Fitting an antibody to a DUF952 protein

The surface this antibody covers is a helical stretch and the loops around it, where polar side chains and exposed backbone lie beside a cluster of aromatic rings. It belongs to a DUF952 domain-containing protein from the Terrabacteria group, and the binder is an Fv, a pair of heavy and light variable domains. All structures and binding outcomes here come from computation, and none has been measured.

Target sequence: MSMILHIAYRAQWERGQAEGAYQAESLATQGFIHTSRPDQLLGVANAIFKGQTDLVLLYVDPGKVSAEIKYEVPSGSHEAFPHIYGLLSTSAVIKVVDFLPDDNGLFALPADLASPE

Starting design: VH: QVQLKESGPGILQPSQTLSLTCSFSGFSLSASNFISSWIRQPSGKGLEWLAHIILNDEKYYNPSLKSRLKISKDTSNNQVFLKITSVDTADTATYYCVQLIGQYWGQGTSVTVSS VL: DIVLTQSPGSLAVSLGQRATISCRASESVNEGLYSNLHWYQQKPGQPPKLLIYRADRRASGIPDRFSGSGSRTDFTLTINPVEADDVATYYCQQISESQITFGAGTKLEIK

Co-folded model of the target and the binder:
């Protein structure tokens, strides 16, 4: 797995673009930015962001991230998630797409992440 | 070897402005998830958060004290500053600078506002 | 503001026994998959020292006789077994919407 994904509020991403470095609110409250592998994305999106319409999806190249990335298992979970312990340089974000829920408030994988099989 | 050191006036008079400086070193913290806070503790009492500042210069203040507080930073010199205006005896406390949501604490600086 | 209520205010525990300290939040302190609830130990004349972060994770260098549990609003710090070096005041702390509040503290003594 080389690519990791971050669900961002559009306004926060736009501020990061203006500044050259992105941060999520969790950096101030928890000390890291939450990311997911592609196979973890929908679980997070539908559990935490259901129905929210002001989101974009950031495609992050972990090789371009200067901050430490730690894989950690959240409480009550059995799988590790990538956490970026610092600001995310916008140069590490290789693609940004709108991330919109369906009429039921649920998300689907963007076409470029969905398996053709 | 993260080290934090507070400095302040020790003693001041009511109505003056309290100026505090936190100097820090051990630079593993400087580029990543910088979060710097000021917390105070009156002798024999609990902890009270005053303010914090994050790397993008956003500032957050205890709402009950916000009108009297100013936090700022100088990242090139690894310093964080706090000013408290119009002090009175209730501001007598030990003042701590804190990094990374409580992972690192300075030793504290004692401030007495004499009546 | 989220109010943190610690109980008891003080307790005395025999060496080798279990100490249990409670922290209750007036609102949930969960953010994503974690609770933003931390525990500190403070000995007289010293700054607070981080023991447990995000409810249940031990800080670096903290012995495994310290453990944390709970989520949302109800949290517990457990010290088992209690040693003489554990005489201190213990504080819970939360951060929500980038504001920080502390519990009033719990003083642990050896009886």
């Amino acid at each position: 797995m080389s690519m990791i994904l971050h669900i961002a509020y559009r306004a926060q991403w736009e501020r990061g673009q203006a500044e050259g470095a992105y941060q999520a609110e969790s950096l101030a409250t928890q000390g890291f930015i939450h990311t997911s592998r592609p196979d973890q994305l929908l679980g997070v999106a539908n559990a935490i962001f259901k129905g929210q319409t002001d989101l974009v999806l950031l495609y992050v190249d972990p090789g371009k991230v200067s901050a430490e990335i730690k894989y950690e298992v959240p409480s009550g979970s059995h799988e590790a998630f990538p956490h970026i312990y610092g600001l995310l340089s916008t140069s590490a974000v290789i693609k940004v797409v709108d991330f919109l829920p369906d009429d039921n408030g649920l998300f689907a994988l963007p076409a470029d992440l969905a398996s053709p099989e | 070897q993260v080290q934090l050191k507070e400095s302040g006036p020790g003693i001041l008079q009511p109505s003056q402005t309290l100026s505090l400086t936190c100097s820090f070193s051990g630079f593993s913290l400087s580029a990543s998830n910088f979060i710097s806070s000021w917390i105070r503790q009156p002798s024999g009492k609990g902890l009270e958060w005053l303010a914090h500042i994050i790397l993008n210069d956003e500032k957050y203040y205890n709402p009950s004290l916000k009108s009297r507080l100013k936090i700022s930073k100088d990242t090139s010199n690894n310093q964080v500053f706090l000013k408290i205006t119009s002090v009175d005896t209730a501001d007598t406390a030990t003042y701590y600078c804190v990094q990374l949501i409580g992972q690192y604490w300075g030793q504290g600086t004692s401030v007495t506002v004499s009546s | 503001d989220i109010v943190l209520t610690q109980s008891p205010g003080s307790l005395a525990v025999s060496l080798g026994q279990r100490a249990t300290i409670s922290c209750r939040a007036s609102e949930s302190v969960n953010e994503g998959l974690y609770s933003n609830l931390h525990w500190y130990q403070q000995k007289p004349g010293q700054p607070p020292k981080l023991l447990i972060y995000r409810a249940d994770r031990r800080a670096s260098g903290i012995p495994d006789r310290f453990s944390g549990s709970g989520s949302r609003t109800d949290f517990t710090l457990t010290i088992n077994p209690v040693e003489a070096d554990d005489v201190a005041t213990y504080y819970c702390q939360q951060i929500s919407e980038s504001q920080i509040t502390f519990g009033a503290g719990t003083k642990l003594e050896i009886k």

Binder residues carry H: for the heavy chain or L: for the light chain, and are numbered sequentially along each. Residues without a prefix, such as L27 or H34, belong to the target.

At the start, the heavy chain's binding loops (CDRs) rest on A28 through G31, and H:E58 forms a salt bridge with R15. The light chain hydrogen-bonds to T29, Q30, S75 and the backbone of V73, and lays L:L33 and L:Y34 against the aromatic cluster. Each trial mutates the working design, the best so far, and is compared with it.

Trial 1. Problem: What does an aromatic ring do in CDR-H1, through H:N33F? Solution: Predicted binding is about the same. The asparagine's hydrogen bond to the G31 backbone gives way to packing against L27 and G86, while L:Y34 gains a hydrogen bond to H83. The gains and the loss may cancel, and the starting design stays.

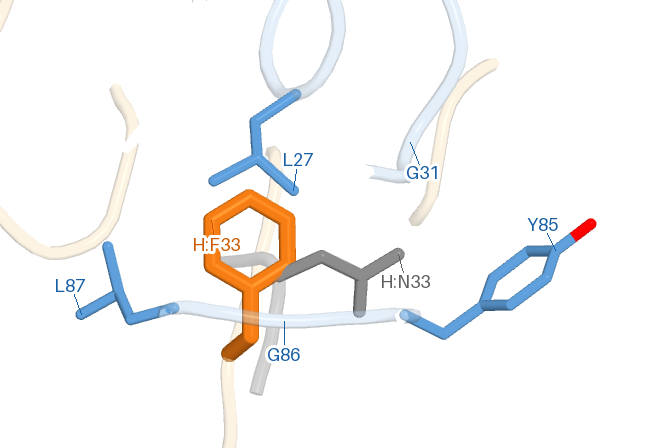
H:N33F near L27, G31 and G86, with the old side chain gray, the new one orange and target residues blue. Throughout, dashed lines are the polar contacts of just the one model drawn; the text goes by what most predictions agree on, which may be fewer bonds.

Trial 2. Problem: How does H:I35R, a positive charge in CDR-H1, fare? Solution: It is expected to hurt and is dropped. Isoleucine rests on A28, a natural match for that small nonpolar side chain. The arginine variant cannot be placed reliably, so its contacts offer no explanation.

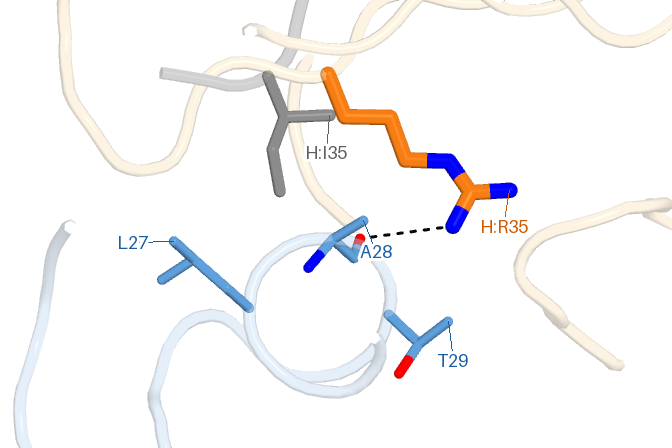
H:I35R with target residues L27, A28 and T29.

Trial 3. Problem: What happens when L:E97L removes a negative charge from CDR-L3? Solution: The variant is predicted to bind better and becomes the working design. The glutamate has no lasting target contact, whereas leucine lies against E25. Added packing and less negative charge near an acidic residue plausibly both contribute. Elsewhere H:E58 packs against R15, although H:N56 loses its hydrogen bond to Q23 and L:E31 comes close to the like-charged E25.

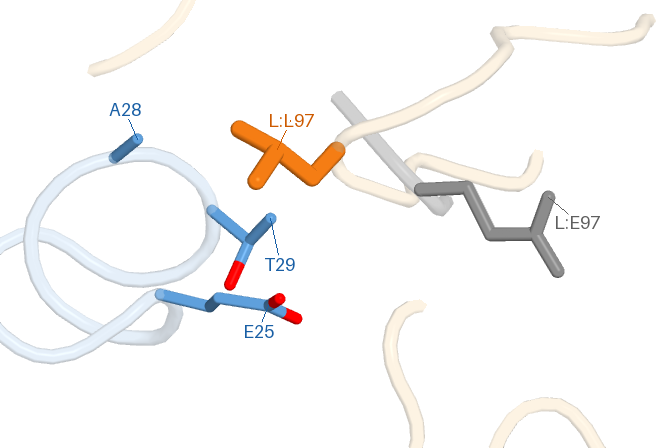
L:E97L with target residues E25, A28 and T29.

Trial 4. Problem: What comes of pairing H:L55Y in CDR-H2 with H:I101V in CDR-H3? Solution: The modelled interaction gets weaker, and neither is kept. Tyrosine retains the leucine's contact with L87 and adds packing and a hydrogen bond with Q23. The shorter valine still reaches G31 but lets go of Q30. H:S32 gains contact with L87, while H:E58 stops packing against R15. Either mutation could be responsible.

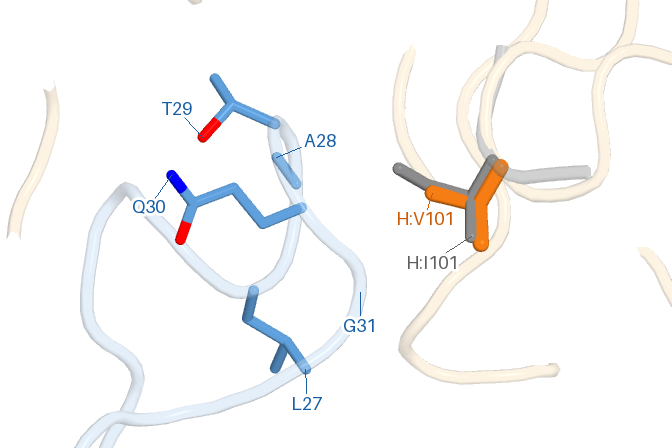
H:I101V beside the target stretch from L27 to G31.

Trial 5. Problem: And if H:L55Y is combined with H:N33F? Solution: This is expected to be a far weaker binder, so the pair is discarded. H:N33 has no stable partner in the working design, and its replacement reaches L27. The tyrosine touches Q23 as well as L87, and L:Y34 picks up Q30. However, packing is lost between H:I101 and Q30 and between H:E58 and R15, suggesting that the added bulk unsettles the heavy chain.

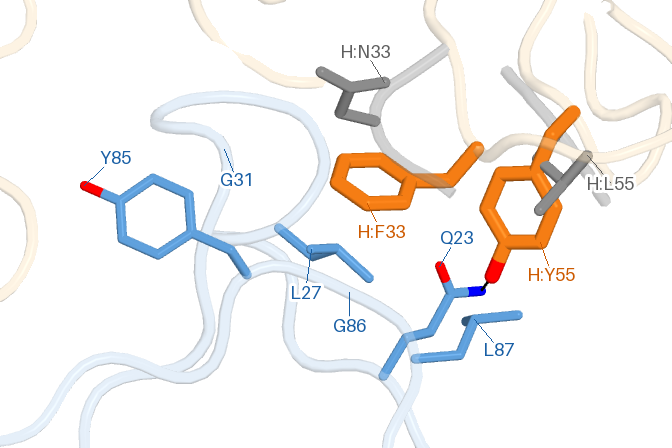
H:N33F and H:L55Y with target residues including Q23, L27 and L87.

Trial 6. Problem: What is the effect of H:I54L, which moves a side-chain branch in CDR-H2? Solution: The variant is predicted to bind worse, and isoleucine stays. Leucine sits against A28, which isoleucine only grazes, so the contacts do not account for the decline.

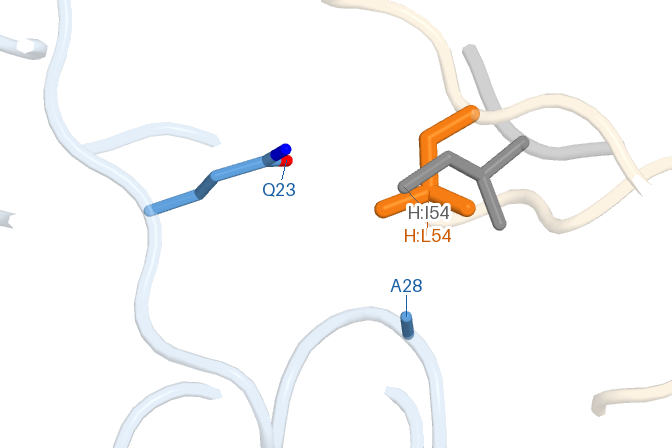
H:I54L with target residues Q23 and A28.

Trial 7. Problem: How does the design respond to L:R54Q in CDR-L2? Solution: The modelled interaction gets much weaker, and the mutation is rejected. Arginine lies against the ring of F32. A shorter side chain ending in a polar amide may cover that ring poorly, but with no dependable structure for the variant this remains a guess.

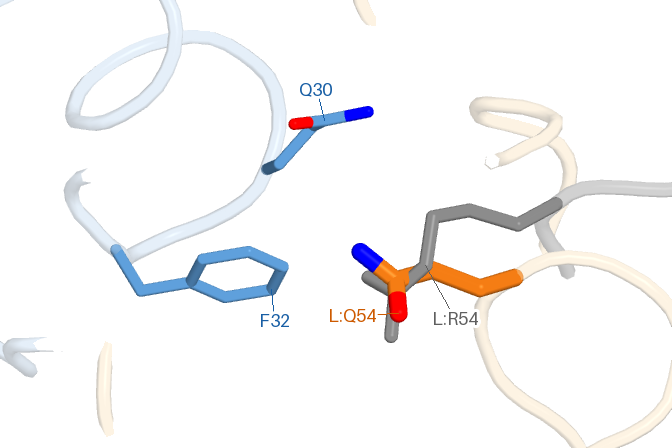
L:R54Q with target residues Q30 and F32.

Trial 8. Problem: What about a nonpolar residue at the same position, L:R54I? Solution: Predicted binding hardly changes, and the working design keeps its arginine. Isoleucine preserves the F32 contact and adds Q30. Other contacts shift both ways: L:Y34 gains a hydrogen bond to H83, for example, while L:L33 leaves F81. Taken with trial 7, this suggests that covering F32 matters more than carrying a positive charge.

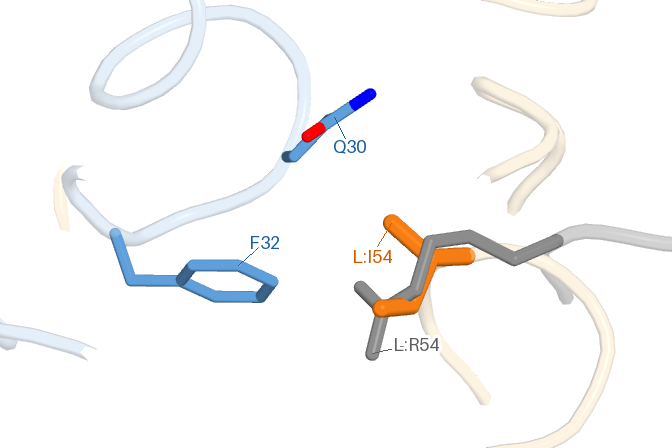
L:R54I with target residues Q30 and F32.

Trial 9. Problem: What do H:N33F and the CDR-L2 mutation L:R57K do together? Solution: They are expected to hurt and are set aside. Phenylalanine meets L27 and A28, where asparagine has no regular contact, and lysine keeps the arginine's hydrogen bond to the V73 backbone. Nothing in these contacts explains the loss or singles out either mutation.

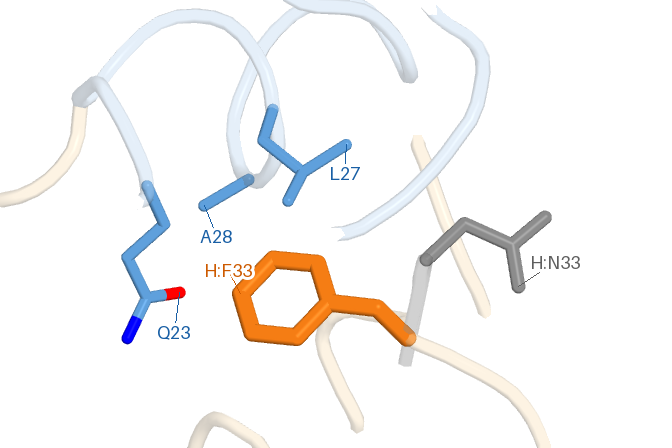
H:N33F with target residues Q23, L27 and A28.

Trial 10. Problem: What follows from L:Y34A, a smaller side chain in CDR-L1? Solution: The result is expected to be a weaker binder, so tyrosine remains. Its ring nestles among F32, H34, P74 and H83, while alanine merely brushes Q30. Leaving those rings uncovered is the likely cost, and H:E58 also loses its packing with R15.

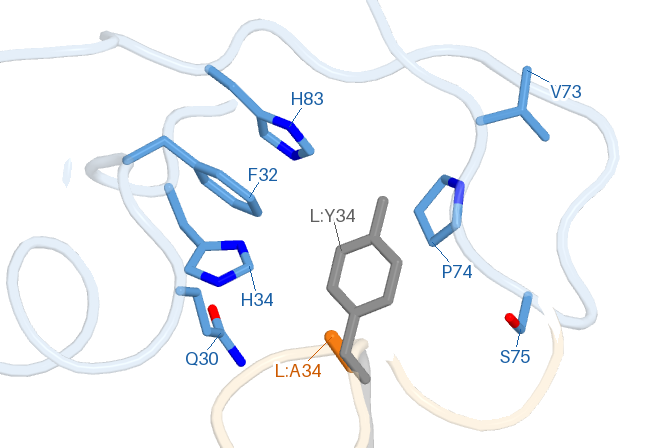
L:Y34A with target residues including F32, H34, P74 and H83.

Trial 11. Problem: How does H:N33F fare alongside L:G32V in CDR-L1? Solution: The variant is predicted to bind far better, and both mutations enter the working design. Phenylalanine gives a previously unengaged position a contact with L27. Glycine only skims I48, whereas valine settles against H34. Both add nonpolar contact, which may explain the gain. The neutral result of trial 1 hints that valine matters, but that trial uses a different background and valine is never tried alone, so the credit belongs to the pair.

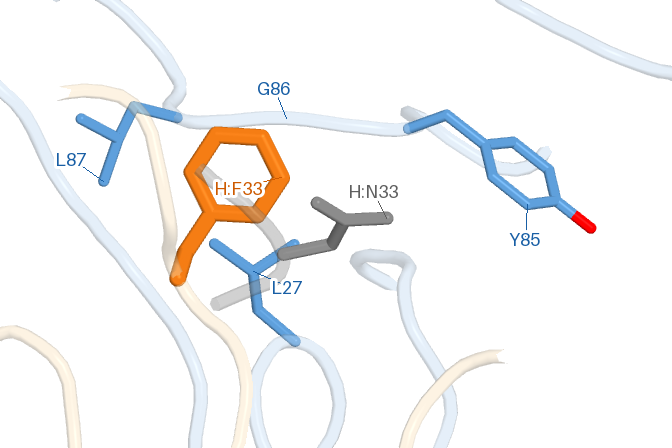
H:N33F with target residues L27, Y85, G86 and L87.

Trial 12. Problem: What does H:L55Y do by itself? Solution: It is expected to hurt badly, and leucine is retained. The leucine now makes no consistent target contact, while tyrosine reaches Q23 and L87. No lost contact explains the drop. Still, every variant carrying this tyrosine is predicted to bind worse, so the site may be a poor fit for a large ring.

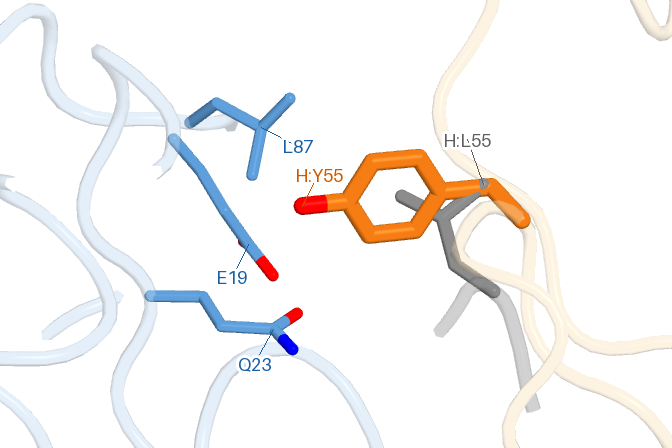
H:L55Y with target residues E19, Q23 and L87.

Trial 13. Problem: How does H:I35R behave in the current working design? Solution: The modelled interaction stays about level, and the mutation is not adopted. Arginine exchanges the isoleucine's packing against A28 for a hydrogen bond to that residue's backbone. H:F34 gains contact with G86 and H:I54 with A28, but L:E31 loses a hydrogen bond to the S26 backbone. The contrast with trial 2 suggests that a mutation's effect depends on the rest of the design.

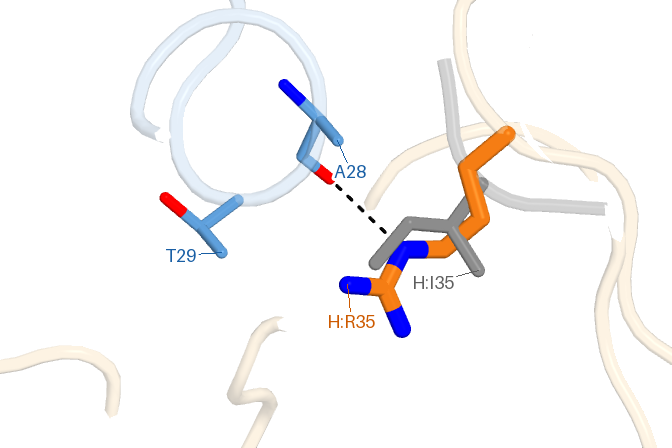
H:I35R with target residues A28 and T29.

Trial 14. Problem: What happens with two aspartates, H:F33D in CDR-H1 and L:N36D in CDR-L1? Solution: The variant is predicted to bind far worse, and the working design stands. Before the change, H:F33 touches L27, and L:N36 both packs against Q30 and hydrogen-bonds to it. Aspartate suits a nonpolar neighbour poorly and lacks the amide's hydrogen-bond donor. Either could matter, but the variant's placement is too uncertain to tell.

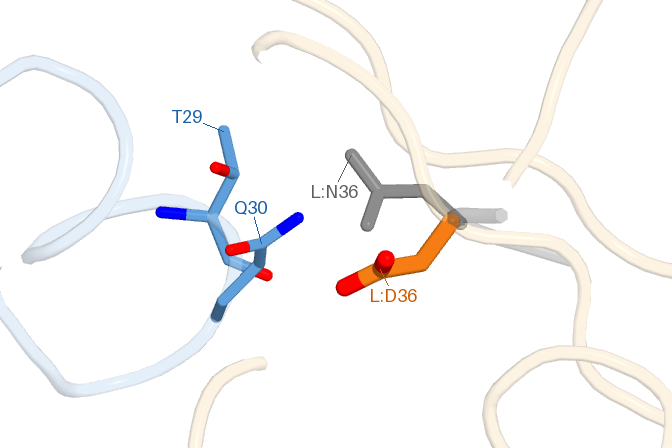
L:N36D near T29 and Q30, with the variant overlaid on the earlier design's pose.

The best design overall comes from trial 11. It carries H:N33F, L:G32V and L:E97L, is expected to be a far stronger binder than the start, and has a confidently modelled interface.

Final design: VH: QVQLKESGPGILQPSQTLSLTCSFSGFSLSASFFISSWIRQPSGKGLEWLAHIILNDEKYYNPSLKSRLKISKDTSNNQVFLKITSVDTADTATYYCVQLIGQYWGQGTSVTVSS VL: DIVLTQSPGSLAVSLGQRATISCRASESVNEVLYSNLHWYQQKPGQPPKLLIYRADRRASGIPDRFSGSGSRTDFTLTINPVEADDVATYYCQQISLSQITFGAGTKLEIK

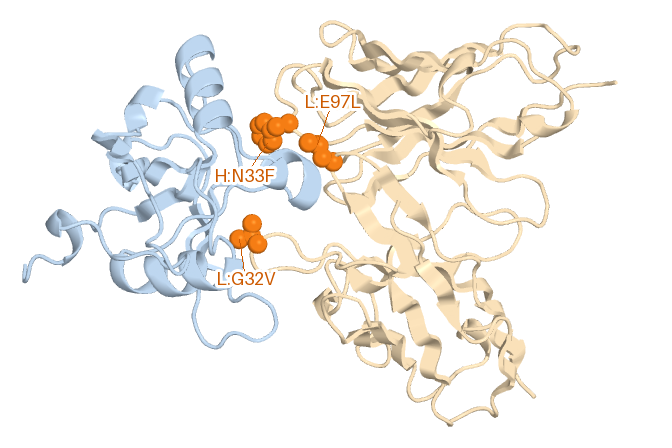
The final complex, with the target pale blue, the binder pale orange and side chains that differ from the start as orange spheres.

What does this target want from a binder? The predictions favor nonpolar cover for its rings: an aromatic side chain at L:34 among F32, H34, P74 and H83, and a residue at L:54 that lies against F32, as arginine and isoleucine both do. They also favor leucine over glutamate at L:97 beside E25, and the pairing of H:F33 on L27 with L:V32 on H34.

Around these, the best model keeps H:I35 on A28 and H:I101 along A28 to G31. Its polar links run from L:E31 and L:N36 to the helical stretch, from L:D56 and L:R57 to S75 and V73, and from H:E58 to R15, though none of these is tested alone.

The predictions argue against tyrosine at H:55, leucine at H:54, glutamine at L:54, alanine at L:34 and paired aspartates at H:33 and L:36. Arginine at H:35 is neutral at best, and H:I101V and L:R57K appear only in pairs predicted to bind worse. Extra contact alone is a poor guide, especially in CDR-H2, where the mutations tried touch more of the target yet weaken the modelled interaction.